Target, 2Fe-2S iron-sulfur cluster-binding protein from *Algiphilus* sp.: MGKVIFIEADGNSRCLEAAEGQNLMQCAVDHLLPGIAGDCGGCCSCATCHAYVDPGWLAAAGVAGEEEQLMIEGAIEPQPNSRLLCQITMSKALDGVVIHLPEPAL

Starting design, an antibody Fv with residues numbered sequentially along each chain as shown: VH: QVQLQQSGDDLVKPGASVKLSCKASGYTFTYYSMDWIKQRPGQGLEWIGRIEILIRRIYYNEIFKGKATLTVDISSSTAYIQLSSLSSEDSAVYFCARGLSPTMGLDYWGQGTSVTVSS VL: DIQMTQSPASLSASVGETVTITCRTSGDNDFFLAWYQQKQGKSPQLLVYNADKLEDGVPSRFSGSGSVTQYTLKISSLQPEDFGNYYCQHTLGLILTFGGGTKVEIK

In silico complex, binder last:
């Protein structure tokens, strides 16, 4: 189990646990966090699990692949630290990771 | 060598506004938050607010909403606080400080800017 | 909102003594707590983050501990440069509150 700290757009925070091997989109959806929908179930064909990795965790989260980067370009307000949470898997290196959630969609 | 260089001390009249600056160097400006902290003479530290620069979000202590406005200029690596409708209770030292992550605290602080509101 | 109650407000100690400063939180803090030192006329400096992690360059005579609602900064074998003010801070959430401070003076 590793800690994931989700910061909502309004500043509210949740500290949740994800099992090693669990993707962070599933963690967020399982806890009904706003701003993460996961419509494609993690197959990297949509941007509904878009979030921002805190700069202190960019190295541990790894670099977005080519397909992920293309999907991120379609997300609302992409930034240099944008990732799709379905592409980030909990590991010991990510224990304590901080994720900033986007504004919830309509 | 990380540096946060704050603007010089100000003497201002009640009812006026003042804008203080904090110029960052020696690190990637957008990767850190910038926080502002007030300290009245002989008093403790009071958190004013935080700007998360990379995601462009600003969080305020409720008691400073309407008093303080936080902005940044990314091209000059400079953070600003504007204080409005100044009164004697606003006379204080104002610090800027950076944080890499909410869990890691504020690891570098500016030297502080003293604002004195005179009658 | 998490409120921070710091005790004692002041203490006097001799060089070589061990002192303990306590920060109590109004709710479960989940280790999101930092400690700062501020010497007279200077900016605060980070000592401890995440409740018990020592910032680089801080002497090992400083240590943080605690959990849930009670957190402690311990200074073992006080040195002349350790006299000053100490603040705890809640570091996650909507309001990043500082404790009221503890003044450590030479006896």
């Amino acid at each position: 189990m590793g800690k994931v700290i989700f910061i909502e757009a309004d500043g509210n925070s949740r500290c949740l646990e994800a099992a090693e091997g669990q993707n962070l989109m599933q963690c967020a959806v399982d806890h009904l966090l706003p701003g993460i929908a996961g419509d494609c179930g993690g197959c990297c064909s949509c941007a509904t699990c878009h979030a921002y990795v805190d700069p202190g965790w960019l190295a541990a989260a790894g670099v977005a692949g080519e397909e992920e980067q293309l999907m991120i370009e379609g997300a609302i307000e992409p930034q240099p630290n944008s990732r799709l949470l379905c592409q980030i898997t909990m590991s010991k290196a990510l224990d304590g990771v901080v994720i900033h959630l986007p504004e919830p969609a309509l | 060598q990380v540096q946060l260089q704050q603007s010089g001390d100000d003497l201002v009249k009640p009812g006026a506004s003042v804008k203080l600056s904090c110029k960052a160097s020696g690190y990637t400006f957008t990767y850190y938050s910038m926080d502002w902290i007030k300290q009245r003479p002989g008093q403790g530290l009071e958190w004013i607010g935080r700007i998360e620069i990379l995601i462009r979000r600003i969080y305020y202590n409720e008691i400073f909403k309407g008093k303080a406005t936080l902005t940044v200029d990314i091209s000059s690596s400079t953070a600003y606080i504007q204080l409005s409708s100044l009164s004697s209770e606003d006379s204080a030292v104002y610090f800027c400080a950076r944080g890499l992550s909410p869990t890691m605290g504020l690891d570098y602080w500016g030297q502080g800017t003293s604002v004195t509101v005179s009658s | 909102d998490i409120q921070m109650t710091q005790s004692p407000a002041s203490l006097s100690a001799s060089v070589g003594e061990t002192v303990t400063i306590t920060c109590r939180t109004s709710g479960d803090n989940d280790f999101f707590l930092a400690w700062y030192q501020q010497k007279q006329g200077k900016s605060p400096q980070l000592l401890v983050y995440n409740a018990d992690k020592l910032e680089d360059g801080v002497p090992s005579r400083f240590s943080g501990s605690g959990s849930v609602t009670q957190y402690t900064l311990k200074i073992s074998s006080l040195q002349p440069e350790d006299f000053g003010n100490y603040y705890c801070q809640h570091t996650l959430g909507l309001i990043l509150t500082f404790g009221g401070g503890t003044k450590v003076e030479i006896k």

The structures and binding effects described here were all inferred by computation; none was observed in an experiment.

## Round 1: heavy S101H/light L94Y

The first round changed both chains. Heavy S101, in CDR-H3, lay within loose reach of the target's D54, W57 and V98, while light L94, in CDR-L3, packed against the target's G11. The mutations put an imidazole ring at the first position and a phenol ring at the second. The pair was predicted to be harmful, and the starting design remained the current lead. The model did not settle on a placement for the variant, so its contacts cannot be read. Both new side chains were larger than the old ones, and one or both may have been too bulky for the space available, but the round could not say which.

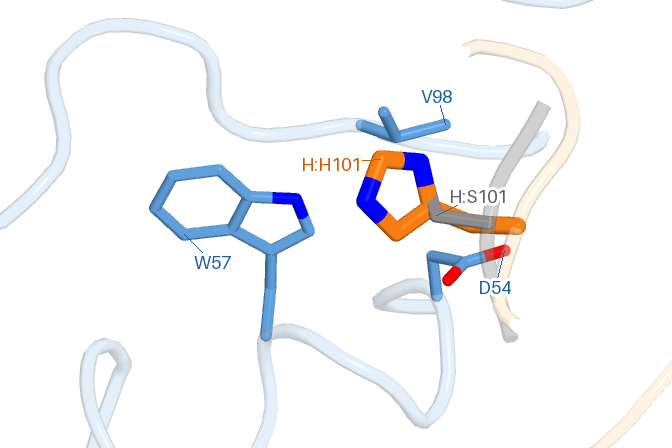
Heavy S101H, with the old side chain in gray, the new one in orange and the target's D54, W57 and V98 in blue. In every panel, a dashed line is a polar contact in that particular model; only those that persist from model to model count as bonds in the text.

## Round 2: heavy I55L

Heavy I55 sat in CDR-H2 and packed on the target's Y52 and H100. The mutation to leucine kept the side chain nonpolar and the same size, moving only the branch point. Computed binding went up, and I55L became part of the current lead. L55 rested on the same two target residues, so the contacts do not explain the gain. A slightly better fit of the leucine shape is possible, though only an inference.

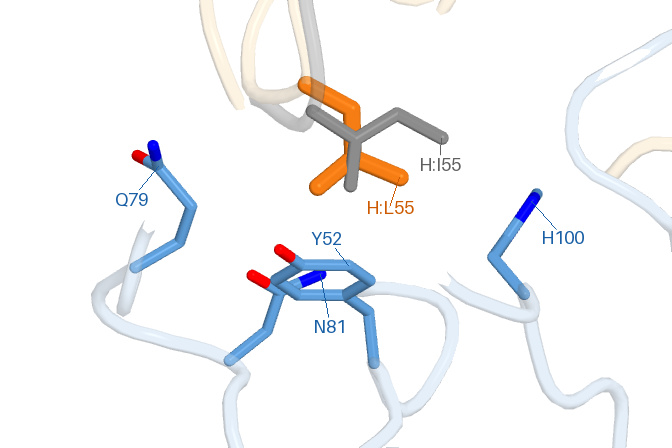
Heavy I55L beside the target's Y52, Q79, N81 and H100.

## Round 3: heavy T103I/light F31G

Heavy T103, in CDR-H3, made only slight contact with the target's V98, and light F31, in CDR-L1, made only slight contact with K3. One mutation enlarged a nonpolar surface, and the other removed a side chain altogether. Together they were predicted to be roughly harmless, with no clear change either way, so the current lead stayed as it was. In the modelled complex, I103 packed on the target's I5, whereas G31 had no lasting contact and the neighbouring light D30 gave up a salt bridge with K3. The new nonpolar contact may have offset the lost charge pairing.

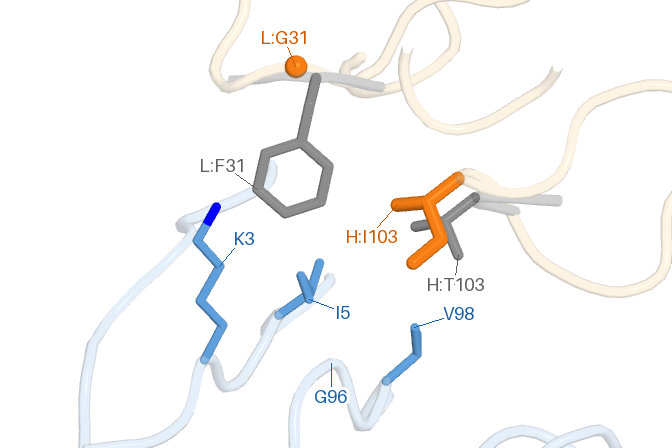
Heavy T103I and light F31G, with the target's K3, I5, G96 and V98.

## Round 4: heavy G99Q

Heavy G99, near the start of CDR-H3, had no lasting contact with the target. Glutamine gave this position a long polar side chain where there had been none. The variant was expected to be a weaker binder, and the current lead was kept. No reliable placement emerged for Q99. Because this was the only mutation, the drop belongs to it. Glycine allows backbone shapes that other residues disfavor, so the loop may have depended on that freedom.

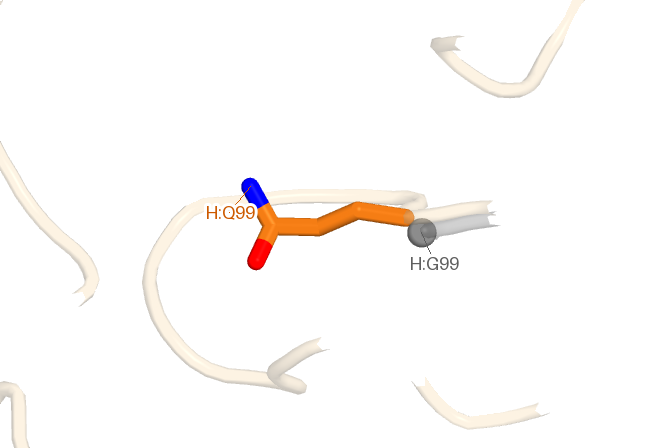
Heavy G99Q laid onto the earlier design's pose, with no target residue close enough to be drawn.

## Round 5: light F32Y/light G93D

Light F32, in CDR-L1, packed on the target's I5. Light G93, in CDR-L3, lightly touched G11 and S13. The mutations added a hydroxyl group to the first and a negatively charged side chain to the second. By the model, the variant was far less likely to bind, and neither change was carried forward. Its pose was too uncertain to show what replaced the old contacts. Polarity brought close to I5 and an added charge at position 93 are both plausible causes, and the round did not separate them.

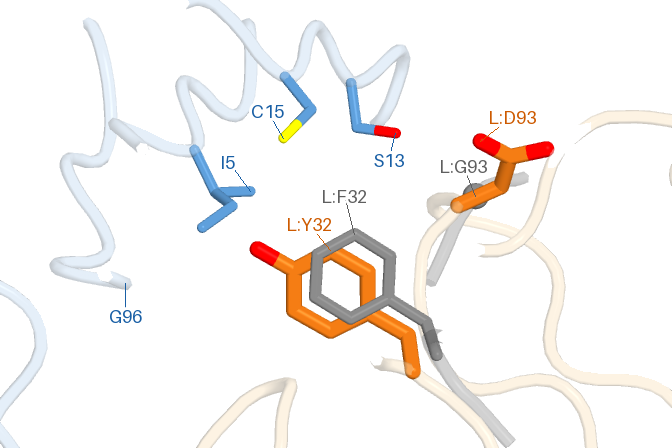
Light F32Y and light G93D laid onto the earlier design's pose, with the target's I5, S13, C15 and G96.

## Round 6: heavy E52L/light L92K

Heavy E52, in CDR-H2, lay close to the target's D54, one negative charge facing another. Light L92, in CDR-L3, packed on I5, I7 and S13. The mutations replaced the acid with a nonpolar residue and the leucine with a positively charged one. The combination was predicted to be helpful and became the current lead. L52 now only grazed H100, and K92 only grazed S13. Elsewhere, heavy Y59 gained a hydrogen bond to the backbone of A9, heavy S101 gained one to D54, and the backbone of light G93 gained one to S13, while light L94 no longer packed on G11. Relief of the repulsion at D54 is a likely contributor, but neither mutation was tested alone.

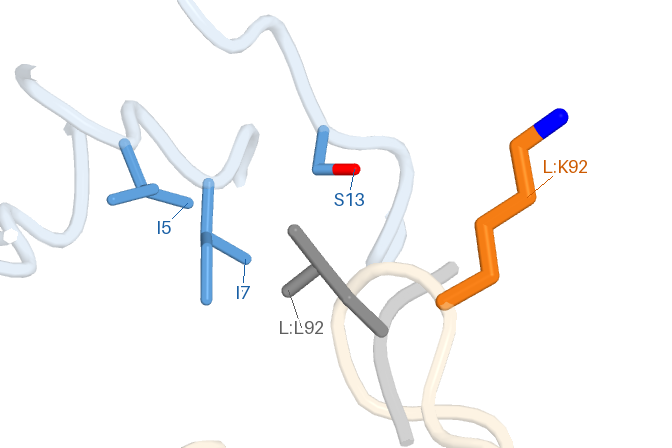
Light L92K near the target's I5, I7 and S13.

## Round 7: heavy T103G/M104D

Both mutations fell in CDR-H3. T103 made slight contact with the target's W57 and V98, and M104 did the same with G56. Glycine removed the first side chain, and aspartate exchanged the second for a shorter, charged one. The double mutant was expected to be a stronger binder and became the current lead. Neither G103 nor D104 kept a lasting contact with the target. The one new interaction was a hydrogen bond from light D30 to S13, made by the other chain. The contacts therefore do not explain the improvement, and its source within the pair is unknown.

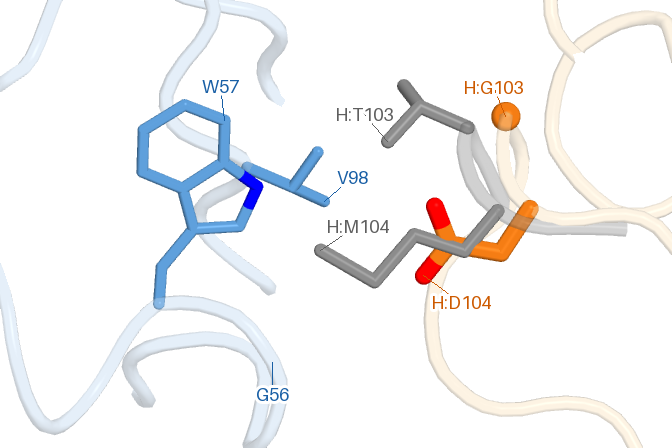
Heavy T103G/M104D, with the target's G56, W57 and V98.

## Round 8: heavy L55T/R57N

This round returned to CDR-H2. L55 packed on the target's Y52, Q79 and H100. R57 packed on A9 and made a hydrogen bond to the backbone of L101. Threonine was smaller and more polar than leucine, and asparagine was shorter than arginine and uncharged. Computed binding went down by a wide margin, and the current lead was unchanged. The variant's pose was not dependable enough to list new contacts. Asparagine was probably too short to do both of arginine's jobs, and threonine offered less nonpolar surface, but the two effects cannot be told apart.

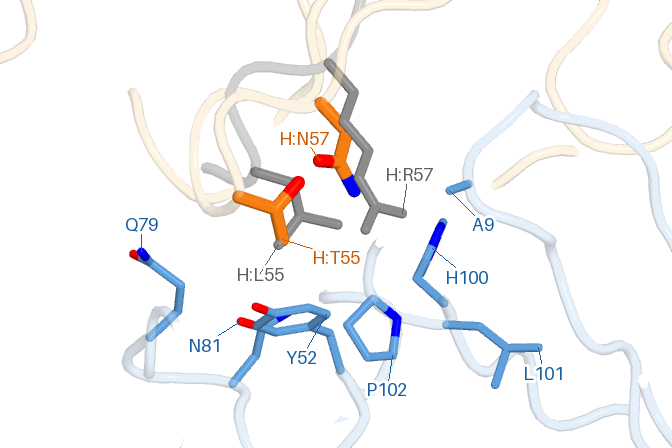
Heavy L55T/R57N around the target's A9, Y52, Q79, N81, H100, L101 and P102.

## Round 9: heavy Y59M/light G93Q

Heavy Y59, in CDR-H2, made a hydrogen bond to the backbone of the target's A9 and packed on D10 and G11. Light G93 lightly touched I7, G11 and S13. Methionine replaced the aromatic ring and its hydroxyl with a flexible nonpolar chain, and glutamine gave position 93 a long polar side chain. The pair was predicted to be severely harmful, so both original residues stayed in the current lead. Again, the model offered no trustworthy arrangement. Methionine's side chain cannot make the hydrogen bond that tyrosine's hydroxyl can, which may account for part of the drop, though G93Q could have contributed as well.

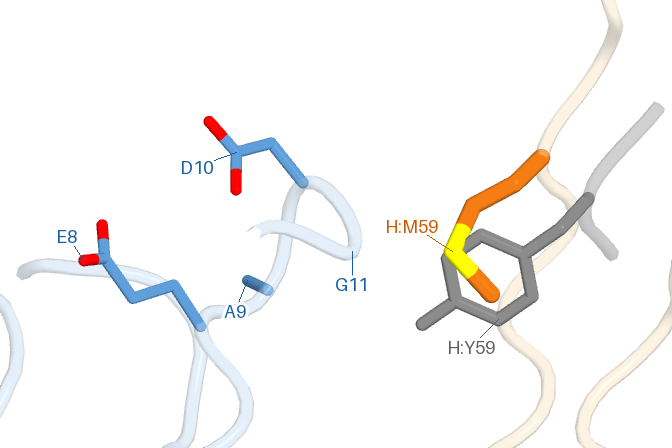
Heavy Y59M, with the target's E8, A9, D10 and G11.

## Round 10: heavy L55M/P102R

L55 was tested again, this time as methionine, from the same packing on Y52, Q79 and H100. P102, in CDR-H3, packed on the target's V98 and was changed to arginine. The variant was expected to be a much weaker binder, and the current lead held. M55 still packed on Y52 and H100, and R102 packed on I5 instead of V98. Two neighbouring contacts also disappeared: heavy Y31 on L58 and heavy L100 on P55. A charged side chain was probably a poor substitute for proline beside nonpolar V98, but the change at position 55 prevents a firm assignment.

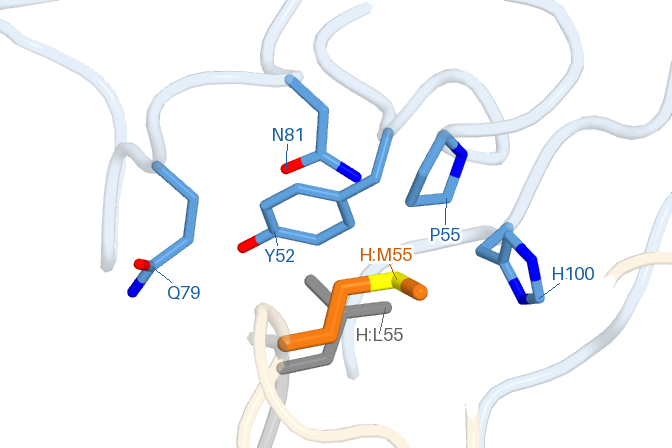
Heavy L55M, with the target's Y52, P55, Q79, N81 and H100.

## Round 11: heavy S101T/light G93S

Heavy S101 held its hydrogen bond to the target's D54, and light G93 lightly touched I7, G11 and S13. Both mutations were small: threonine added a methyl group to serine, and serine added a hydroxymethyl group to glycine. By the model, the variant was nevertheless far less likely to bind, and neither mutation was adopted. T101 packed on D54 without the hydrogen bond, while S93 stayed in light contact with G11, N12 and S13. Heavy Y31 came away from L58, heavy L100 from P55, and light D30 lost its hydrogen bond to S13. The extra bulk at position 101 may have disturbed the loop, although G93S was not ruled out.

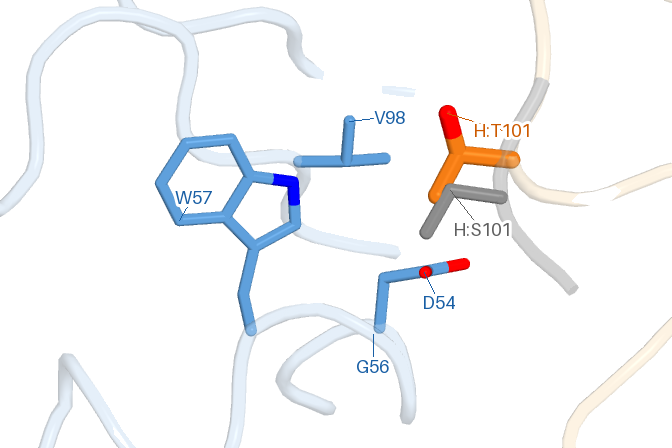
Heavy S101T, with the target's D54, G56, W57 and V98.

## Round 12: heavy L55F/P102G

Phenylalanine took the place of L55, which packed on Y52, Q79 and H100, and glycine took the place of P102, which packed on V98. The pair was predicted to be strongly harmful, and the current lead was kept. F55 retained all the old contacts and added N81, heavy L54 newly packed on P55, and the backbone of G102 formed a hydrogen bond to D54. Against this, Y31 no longer packed on L58, and L100 lost both P55 and G56. Glycine has no side chain with which to cover V98, which may have mattered more than the gains, but the mutations were not separated.

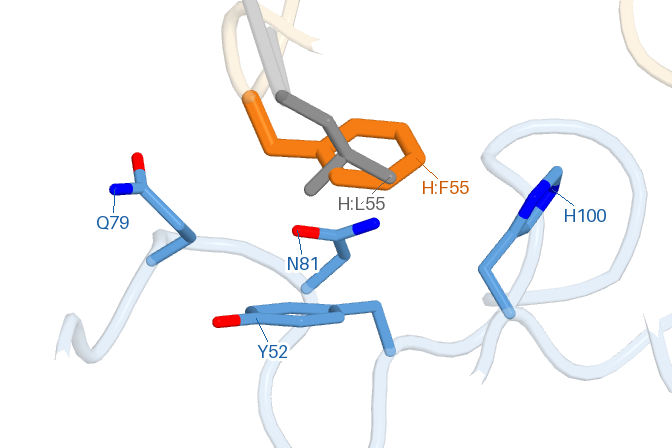
Heavy L55F beside the target's Y52, Q79, N81 and H100.

## Round 13: heavy S101T/light N29I

S101T was tried with a different partner. S101 was hydrogen-bonded to D54, and light N29, in CDR-L1, had no lasting contact with the target. Computed binding fell sharply, and the current lead did not change. T101 again packed on D54 without the hydrogen bond, and I29 touched nothing steadily. Light L94 gained packing on G11, but the contacts of Y31 with L58, L100 with P55 and light D30 with S13 were lost, as in round 11. That repetition pointed towards threonine's added bulk, without proving it.

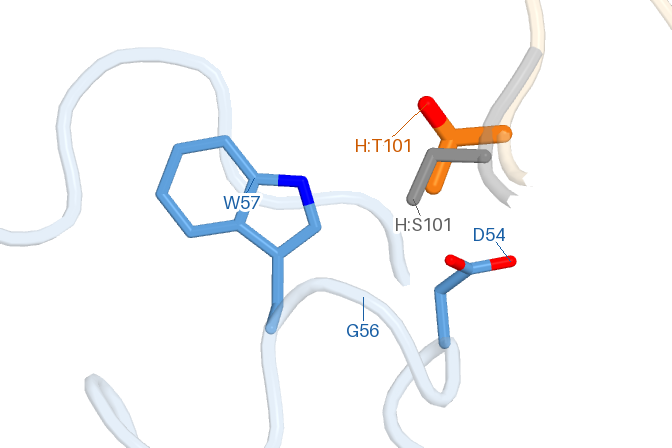
Heavy S101T, paired in this variant with light N29I, near the target's D54, G56 and W57.

## Round 14: heavy L55I/light E55A

This round restored the original isoleucine at heavy 55, where leucine packed on Y52, Q79 and H100. It also replaced light E55, a CDR-L2 residue without lasting target contact, with alanine. The change was predicted to be harmless, with binding about level, so the current lead stayed in place. I55 packed on Y52 and H100 but not Q79, and A55 was as detached as E55 had been. Leucine and isoleucine are equal in size and both nonpolar, which probably explains why the exchange cost little here.

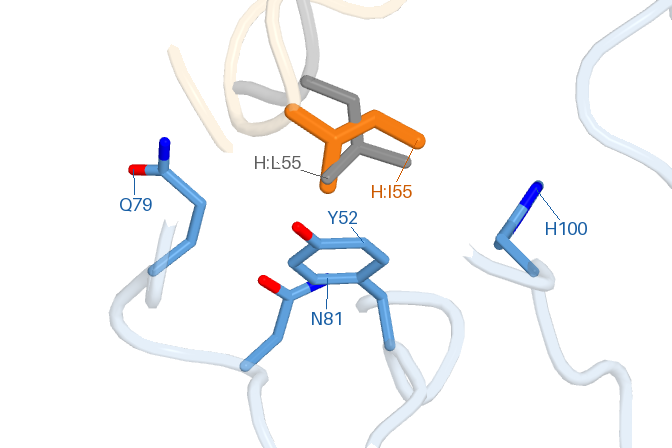
Heavy L55I, with the target's Y52, Q79, N81 and H100.

## Round 15: light L94A/I95R

Both mutations lay in CDR-L3. L94 packed on the target's I7 and H100, and I95 had no lasting contact. Alanine shortened the first side chain, and arginine made the second long and positively charged. The variant was expected to be a stronger binder and became the current lead. A94 packed on G11 and formed a backbone-to-backbone hydrogen bond with it, while R95 made a hydrogen bond to the backbone of D10. Arginine's reach and polarity probably helped at that edge, but the share owed to each mutation is unknown.

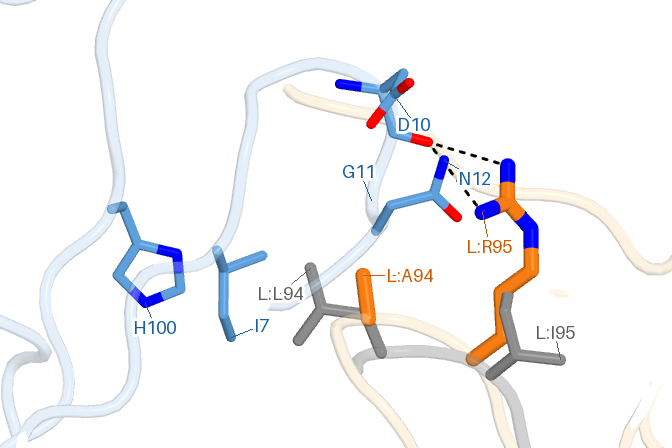
Light L94A/I95R, with the target's I7, D10, G11, N12 and H100.

## Round 16: heavy S101T/light F31G

S101 was still hydrogen-bonded to D54, and light F31 had no lasting contact with the target. The mutations were threonine and glycine, respectively. The variant was predicted to be far worse, and the current lead was retained. This time T101 kept the hydrogen bond to D54, so losing that bond cannot be the whole explanation for threonine's poor showing. L100 again lost P55, and the backbone of G93 lost its bond to S13. F31G had been harmless alongside T103I in round 3, which makes the added bulk of T101 the likelier cause, though the earlier lead was a different background.

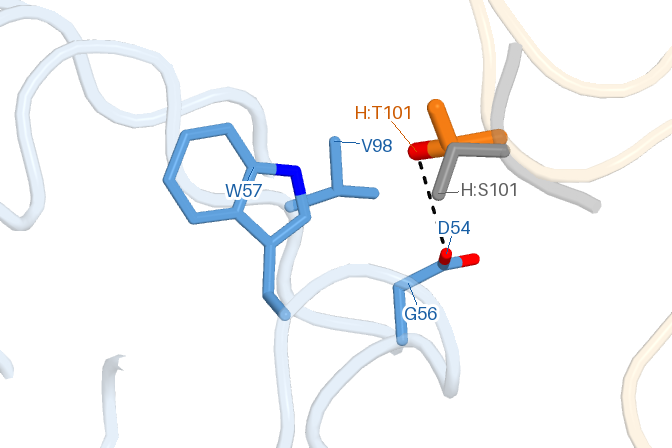
Heavy S101T, paired in this variant with light F31G, near the target's D54, G56, W57 and V98.

## The resulting design

The best design was the lead from round 15. It carried heavy E52L, I55L, T103G and M104D with light L92K, L94A and I95R, and was predicted to be a far stronger binder than the starting design.

Best design: VH: QVQLQQSGDDLVKPGASVKLSCKASGYTFTYYSMDWIKQRPGQGLEWIGRILILLRRIYYNEIFKGKATLTVDISSSTAYIQLSSLSSEDSAVYFCARGLSPGDGLDYWGQGTSVTVSS VL: DIQMTQSPASLSASVGETVTITCRTSGDNDFFLAWYQQKQGKSPQLLVYNADKLEDGVPSRFSGSGSVTQYTLKISSLQPEDFGNYYCQHTKGARLTFGGGTKVEIK

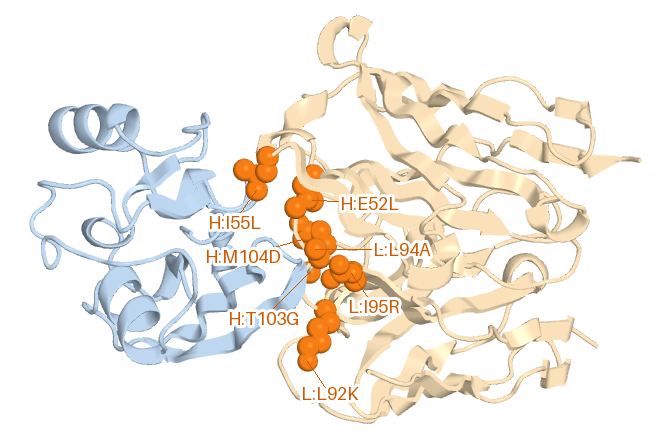
The whole complex, with the target in pale blue, the binder in pale orange and the side chains that differ from the start as orange spheres.

## What this target asks of a binder

The predictions favored a nonpolar heavy-chain surface over the target's Y52, P55, L58, P80, V98 and H100. Heavy Y31, L54 and L100 supplied part of it and were never mutated. Position 55 accepted leucine or isoleucine; threonine, methionine and phenylalanine all appeared in much weaker variants, but always with a second mutation. P102 is best kept over V98, since arginine and glycine both accompanied large drops, again in company.

Some positions needed particular polar groups. R57 and Y59 reached the backbones of L101 and A9, and the single replacement tried at each came with a large loss. Serine suited position 101, beside D54: threonine failed with three different partners, and histidine also fared worse. An acid facing D54 is best avoided, though the gain from E52L was shared with L92K. G99 should stay glycine, the clearest single-mutation warning here. Positions 103 and 104 appeared more tolerant, and G103 and D104 together were favored.

On the light chain, the predictions favored keeping F32 against I5 and glycine at 93, where aspartate, glutamine and serine all coincided with large drops, though never alone. A small residue at 94 and arginine at 95, near G11 and D10, were favored as a pair.